# Tuning a minibinder against ribosomal protein uS5

The target is uS5, a protein of the small subunit of the bacterial ribosome.

Target sequence: MNLTADRRRKRDDFSEPYEERVIYINRVAKVVKGGKNLGFTAIVAVGDKAGRVGVGLGKAREVADAIKKGNEVARSNMKAYPLSDSGRTVPHSVETKYGATRIVLKPAAPGTGVIAGGVVRAILEALGVQDAITKVMGARTPVNVAYATIKALEEMEGLQEVSQRRGVPVERIKSVR

Starting minibinder, 63 residues: EDDGENLFSKEEAVLIYKESGNDRELFYEILAYAYKDEDIDKYEDLFEKAIEIAEEEEEEENQ

The site combines a strand, running from target Glu20 to Arg27, with neighbouring Phe40 and helices carrying Val63, Ala64, Ile67, Gly118 and Arg121. Much of it is hydrophobic, with arginines around the edge. The binder meets it with its first two helices and nearby loops.

All structures and outcomes here come from computational prediction of the interface, not from measurement. Each round applies a few swaps to the best binder so far, called the reference.

## Round 1: E25I and I30M

In the binder's second helix, Glu25 forms a salt bridge with target Arg121, while Ile30 rests against target Val22, Ile23 and Ile25. The variant comes out far behind in the prediction, with no reliable placement on the target. Losing the charge pair could be responsible, as could putting flexible methionine in a snug spot.

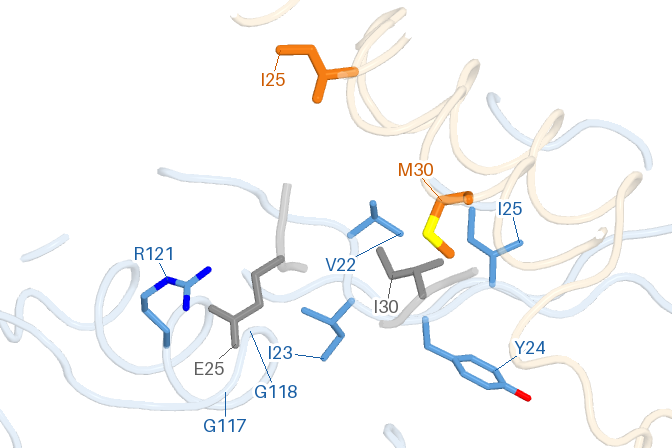
I30M and E25I overlaid on the reference pose, with old side chains gray, new ones orange and target residues, including Ile23 and Arg121, blue. Dashes in these pictures mark polar contacts in a single prediction; the text follows the consensus of the predictions, so the two can differ.

## Round 2: E12A and Y33Q

Binder Glu12, in the first helix, grazes target Val63, and Tyr33, in the second, leans on target Thr141 and Pro142. The result is expected to be a much weaker binder. Its position is uncertain, but glutamine plausibly cannot replace the ring's broad packing surface.

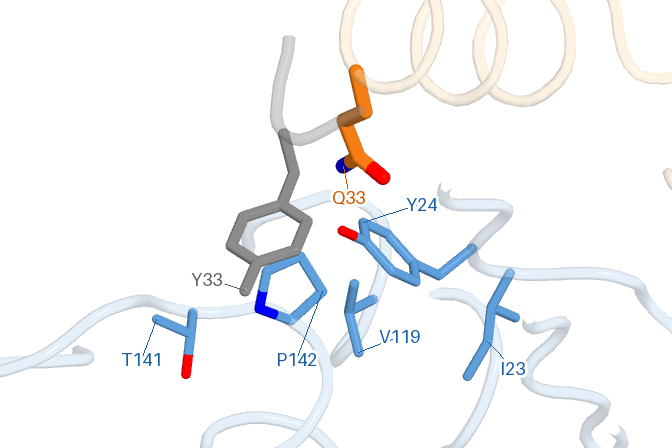
Y33Q with target Tyr24, Thr141 and Pro142.

## Round 3: E19A and D23E

Binder Glu19 touches target Val22 and Ile67, and its backbone hydrogen-bonds to that of Val22. The binder's loop residue Asp23 pairs with target Arg21 and Arg121. This design falls behind in the prediction and lacks a dependable pose. Glutamate preserves the charge at position 23, but may be too long to suit both arginines.

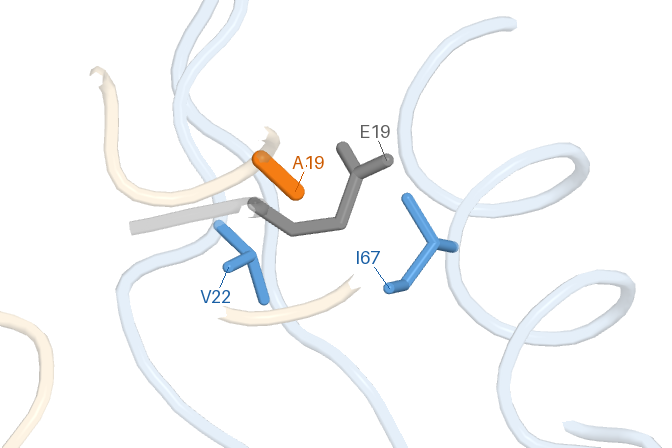
E19A beside target Val22 and Ile67.

## Round 4: E12W and E29Y

Binder Glu12 brushes target Val63, while Glu29 hydrogen-bonds to the backbone of target Gly118 and Val119. Predicted binding is far weaker, and no clear arrangement emerges. A carboxylate suits the exposed backbone amides at the start of a helix, a role tyrosine probably cannot fill. The tryptophan's bulk may also hurt.

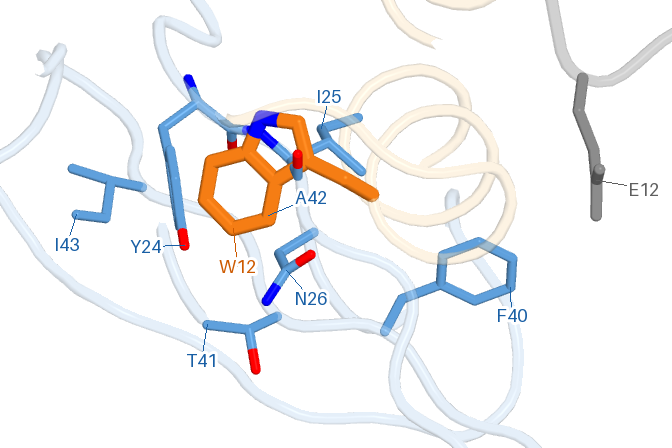
E12W overlaid on the reference pose, with target Ile25, Asn26 and Phe40.

## Round 5: E12D, E19Q and E25M

Three binder glutamates change: Glu12 near target Val63, Glu19 against target Val22 and Ile67, and Glu25 opposite target Arg121. The prediction puts the variant far behind and cannot place it with confidence. Methionine cannot form a salt bridge, which is one possible cause.

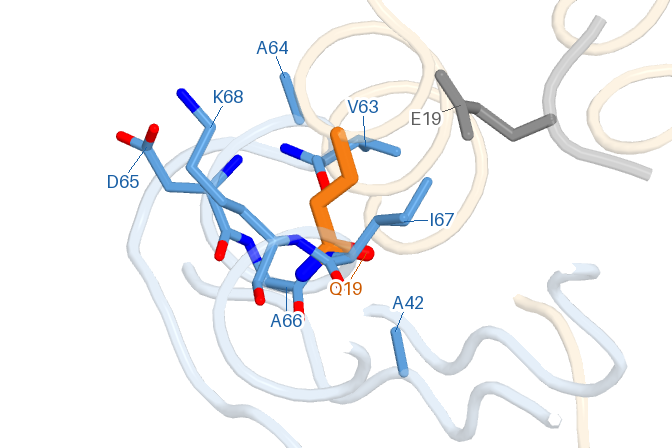
E19Q superimposed on the reference pose, near target Val63, Ala64 and Ile67.

## Round 6: E12Q, L15F and E25A

Binder Leu15 sits against target Ala64, and the two glutamates again face target Val63 and Arg121. A much weaker binder is expected, with its docking unresolved. Removing the acid at position 25 is a recurring suspect, though its effect is not isolated.

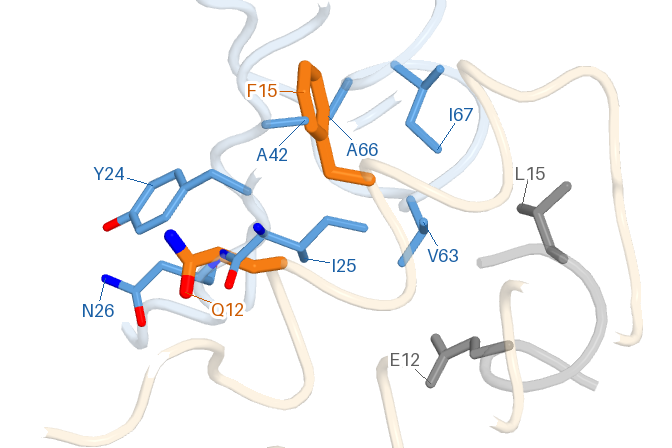
E12Q and L15F laid onto the reference pose, with target Ile25, Val63 and Ile67.

## Round 7: L7I, E12K and K36R

In the binder's loops, Leu7 lies against target Arg27 and Lys36 just reaches target Asn26. Binder Glu12 skims target Val63. Together the swaps land far behind in the prediction, without a trustworthy pose. The charge reversal is the most drastic change and may be unwelcome at an arginine-rich site.

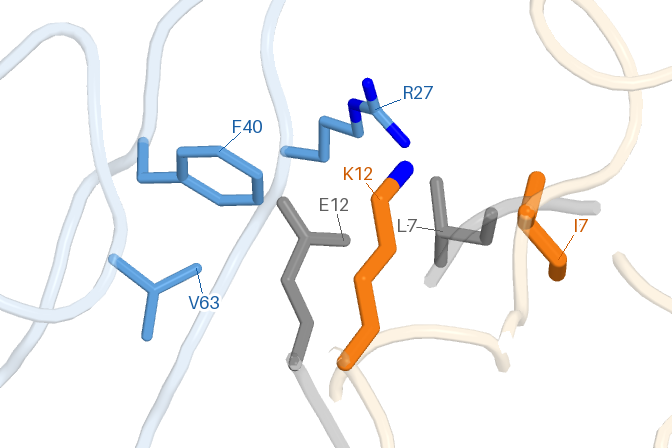
E12K and L7I overlaid on the reference pose, with target Arg27, Phe40 and Val63.

## Round 8: D3F, E19A and E44L

Binder Asp3 and Glu44 make no lasting target contact, whereas Glu19 meets target Val22 and Ile67. This variant comes out ahead in the prediction and becomes the reference.

Ala19 keeps the packing and the backbone hydrogen bond, while Phe3 and Leu44 remain off the interface. The pose shifts, perhaps because a small side chain lets the first helix settle differently, though no swap can take sole credit. In hindsight, D23E looks the likelier problem in round 3.

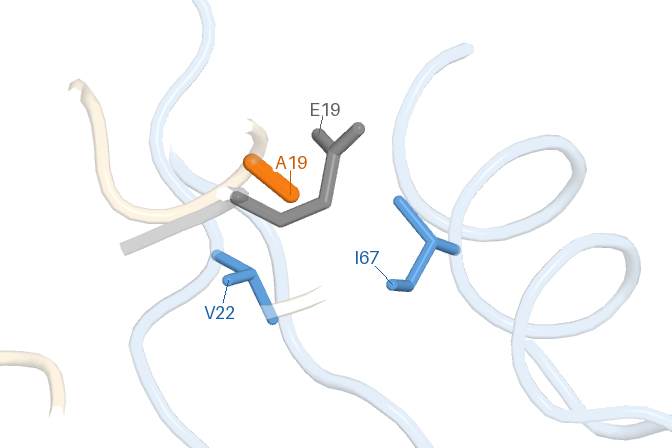
E19A with target Val22 and Ile67.

## Round 9: L26M and E61I

Binder Leu26 nestles against target Ile23 and Gly118, and Glu61, in the third helix, has no regular target partner. Expected binding drops sharply, and the placement becomes uncertain. Since only Leu26 is at the interface, its branched shape probably matters.

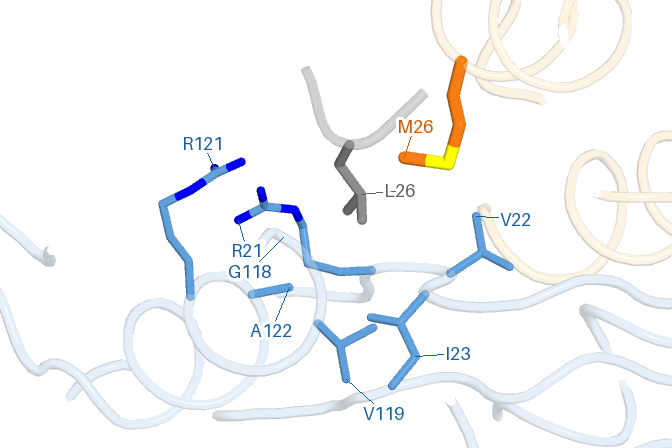
L26M superimposed on the reference pose, among target Ile23, Gly118 and Val119.

## Round 10: A19L and E61D

Binder Ala19 lies against target Val22 and Ile67, while Glu61 is outside the interface. The variant is expected to be a weaker binder.

Leu19 retains alanine's contacts and adds target Glu20, and binder Phe8 reaches target Val63. However, binder Ile16 loses Val63, Asp23 loses its salt bridge to target Arg21, and Glu29 loses its hydrogen bond to target Gly118. Extra bulk seems to buy local packing at the expense of the wider fit.

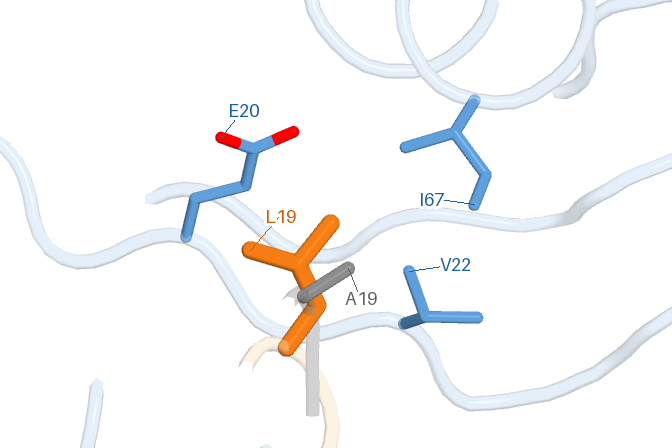
A19L beside target Glu20, Val22 and Ile67.

## Round 11: L7F, A19F and E25D

Binder Leu7 now holds target Arg27 through both packing and a backbone hydrogen bond. Ala19 faces target Val22 and Ile67, and Glu25 pairs with target Arg121. The design trails the reference in the prediction. Both phenylalanines preserve the existing contacts, but Asp25 hardly reaches Arg121, suggesting that aspartate is too short for the salt bridge.

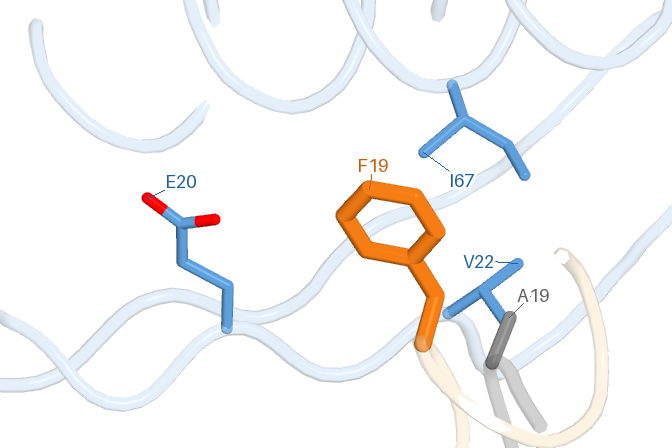
A19F with target Glu20, Val22 and Ile67.

## Round 12: I16L and E25D

Binder Ile16 contacts target Ile25 and Val63, and Glu25 bridges to target Arg121. Weaker binding is predicted. Leu16 keeps its partners and adds target Val22, and binder Phe8 and Leu15 both gain Val63, yet Asp25 again gives up the salt bridge. The added packing apparently fails to make up for it.

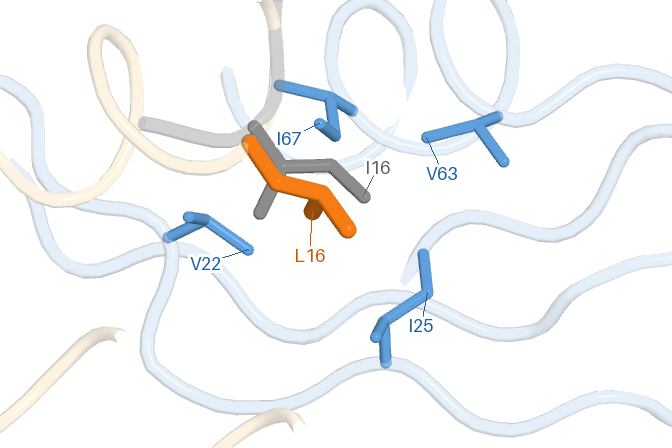
I16L among target Val22, Ile25, Val63 and Ile67.

## Round 13: E12R, E29R and E61K

In this reference, binder Glu12 rests on target Val63, Glu29 hydrogen-bonds to the backbone of target Gly118, and Glu61 has no stable contact. The variant falls far behind in the prediction, with no convincing pose. Three new positive charges may repel the target, and arginine cannot accept the hydrogen bond that Glu29 does.

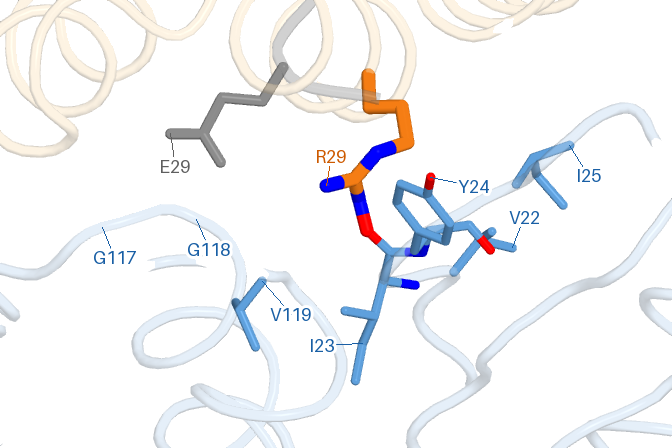
E29R with target Ile23, Gly118 and Val119.

## Round 14: L7P and I30F

Binder Leu7 engages target Arg27, and Ile30 covers target Val22, Ile23 and Ile25. This pair is expected to make a far weaker binder, and the complex is poorly defined. Phenylalanine may crowd the strand, or proline may restrict the binder's loop.

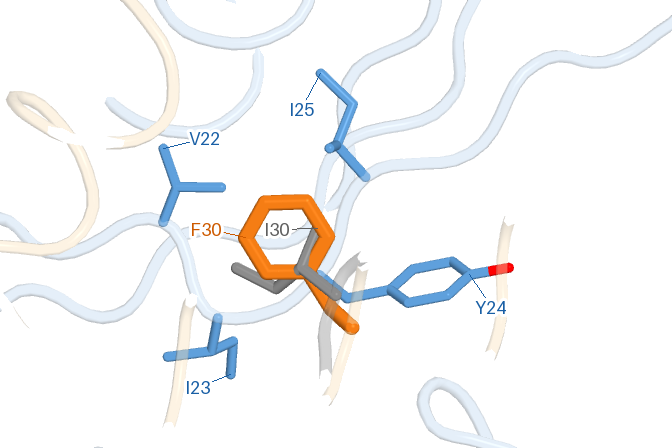
I30F beside the target strand from Val22 to Ile25.

## Round 15: E12Y, L15M and E25D

Binder Glu12, Leu15 and Glu25 contact target Val63, Ala64 and Arg121, respectively. The prediction leaves this design far behind, without a settled position. Asp25 probably costs the salt bridge again, and the first-helix swaps may deepen the loss.

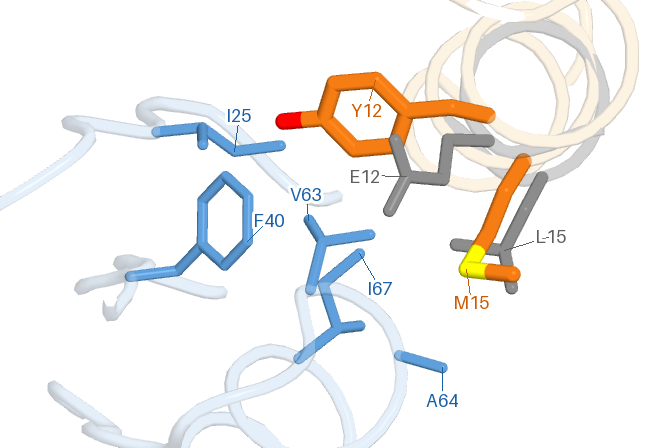
L15M and E12Y laid onto the reference pose, near target Val63, Ala64 and Ile67.

## Round 16: K36R and E38Q

In the loop after the binder's second helix, Lys36 now hydrogen-bonds to target Asn26, while Glu38 has no persistent contact. The variant is expected to be a stronger binder, and both swaps carry forward.

Arg36 keeps the hydrogen bond, Gln38 stays clear of the target, and binder Phe8 gains target Val63. Arginine may offer Asn26 better geometry, but the contacts do not clearly explain the gain.

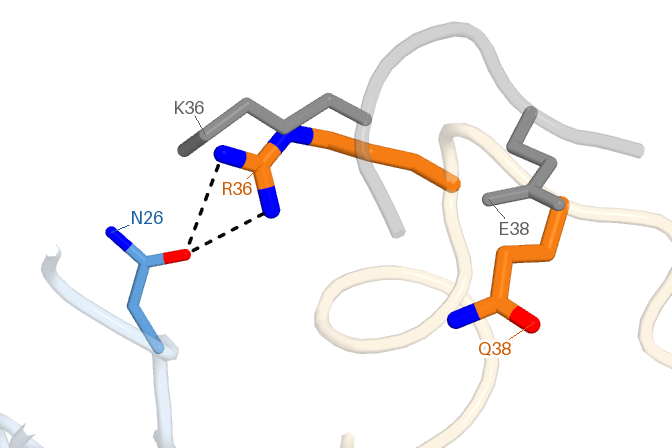
K36R and E38Q with target Asn26.

## Round 17: N6A and L7P

Binder Asn6 only grazes target Arg27, which Leu7 holds by packing and a backbone hydrogen bond. Predicted binding is about level, so the reference stays.

Ala6 remains marginal, and Pro7 keeps the hydrogen bond but not the packing. Binder Leu15 also loses target Ala64. Proline's apparent tolerance here points to I30F as the likelier trouble in round 14.

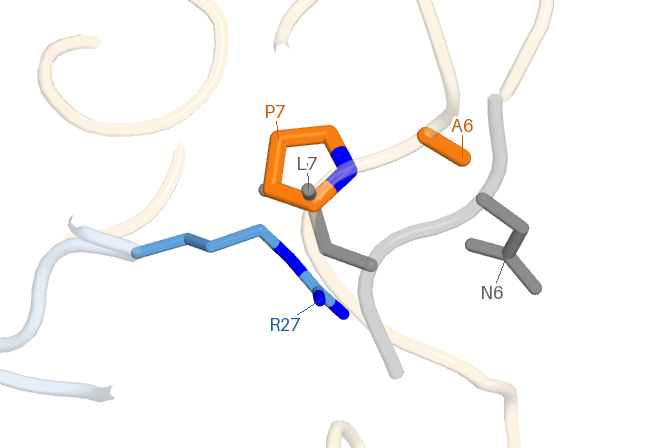
L7P and N6A beside target Arg27.

## Round 18: L7I and L15Y

Binder Leu7 sits against target Arg27, and Leu15 against target Ala64. The pair comes out ahead in the prediction and joins the reference.

Ile7 drops the backbone hydrogen bond but touches target Phe40 as well as Arg27, and Tyr15 spans target Ala64 and Ile67. Broader hydrophobic coverage from either or both is the likely benefit. With L7I and K36R now accepted, E12K stands out as the suspect in round 7, although the background has changed.

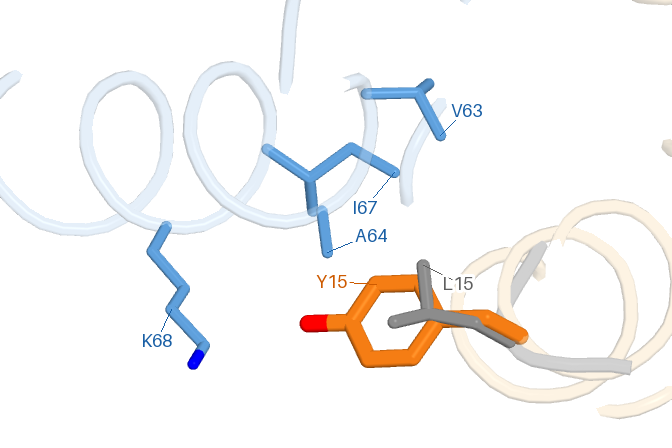
L15Y with target Val63, Ala64, Ile67 and Lys68.

## Round 19: G21Y and R36L

Binder Gly21, in the loop between the first two helices, lightly touches target Arg21, and Arg36 hydrogen-bonds to target Asn26. Much weaker binding is expected, with no reliable pose. Leucine's side chain cannot make that hydrogen bond, and the turn may need glycine's flexibility.

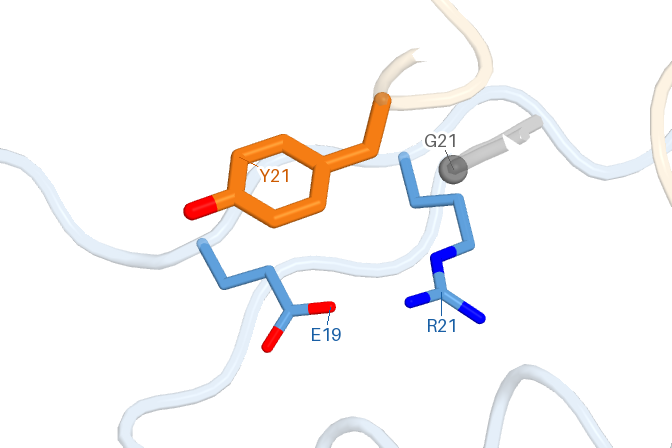
G21Y near target Glu19 and Arg21.

## What the predictions favor

The best design is the one from round 18, carrying D3F, L7I, L15Y, E19A, K36R, E38Q and E44L. It comes out far ahead of the start in the prediction, with a confidently modelled interface.

Final sequence: EDFGENIFSKEEAVYIYKASGNDRELFYEILAYAYRDQDIDKYLDLFEKAIEIAEEEEEEENQ

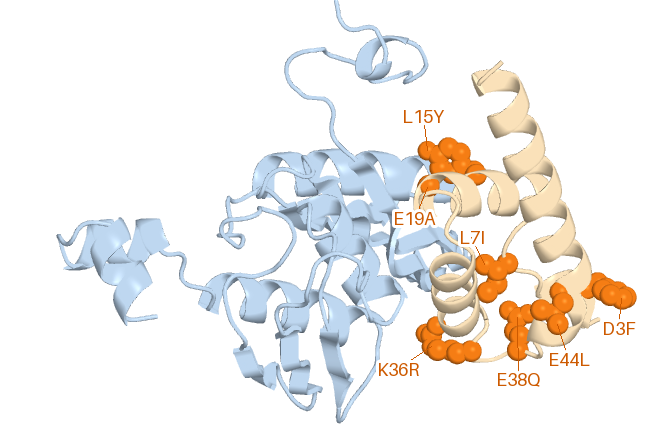
The final complex, with the target pale blue, the binder pale orange and side chains that differ from the start as orange spheres.

The predictions favor a closely fitted hydrophobic centre. Binder Phe8, Ile16, Leu26 and Ile30 cover target Val22, Ile23, Ile25, Phe40 and Val63. Binder Ile7 and Tyr15 extend that patch, and Tyr33 lays its ring against target Tyr24, Asn26 and Pro142. At binder position 19, where the two backbones hydrogen-bond, small alanine appears to fit best.

Around that centre, they favor polar groups with the appropriate reach: binder Asp23 between target Arg21 and Arg121, Glu25 at target Arg121, Glu29 at the backbone of target Gly118, and a hydrogen-bond donor at position 36 for target Asn26.

Because the swaps always come in groups, the cautions are inferences. On the binder, the predictions argue against removing or resizing those acids, putting positive charge at positions 12 or 29, adding bulk at 19 or 21, and reshaping Leu26 or Ile30.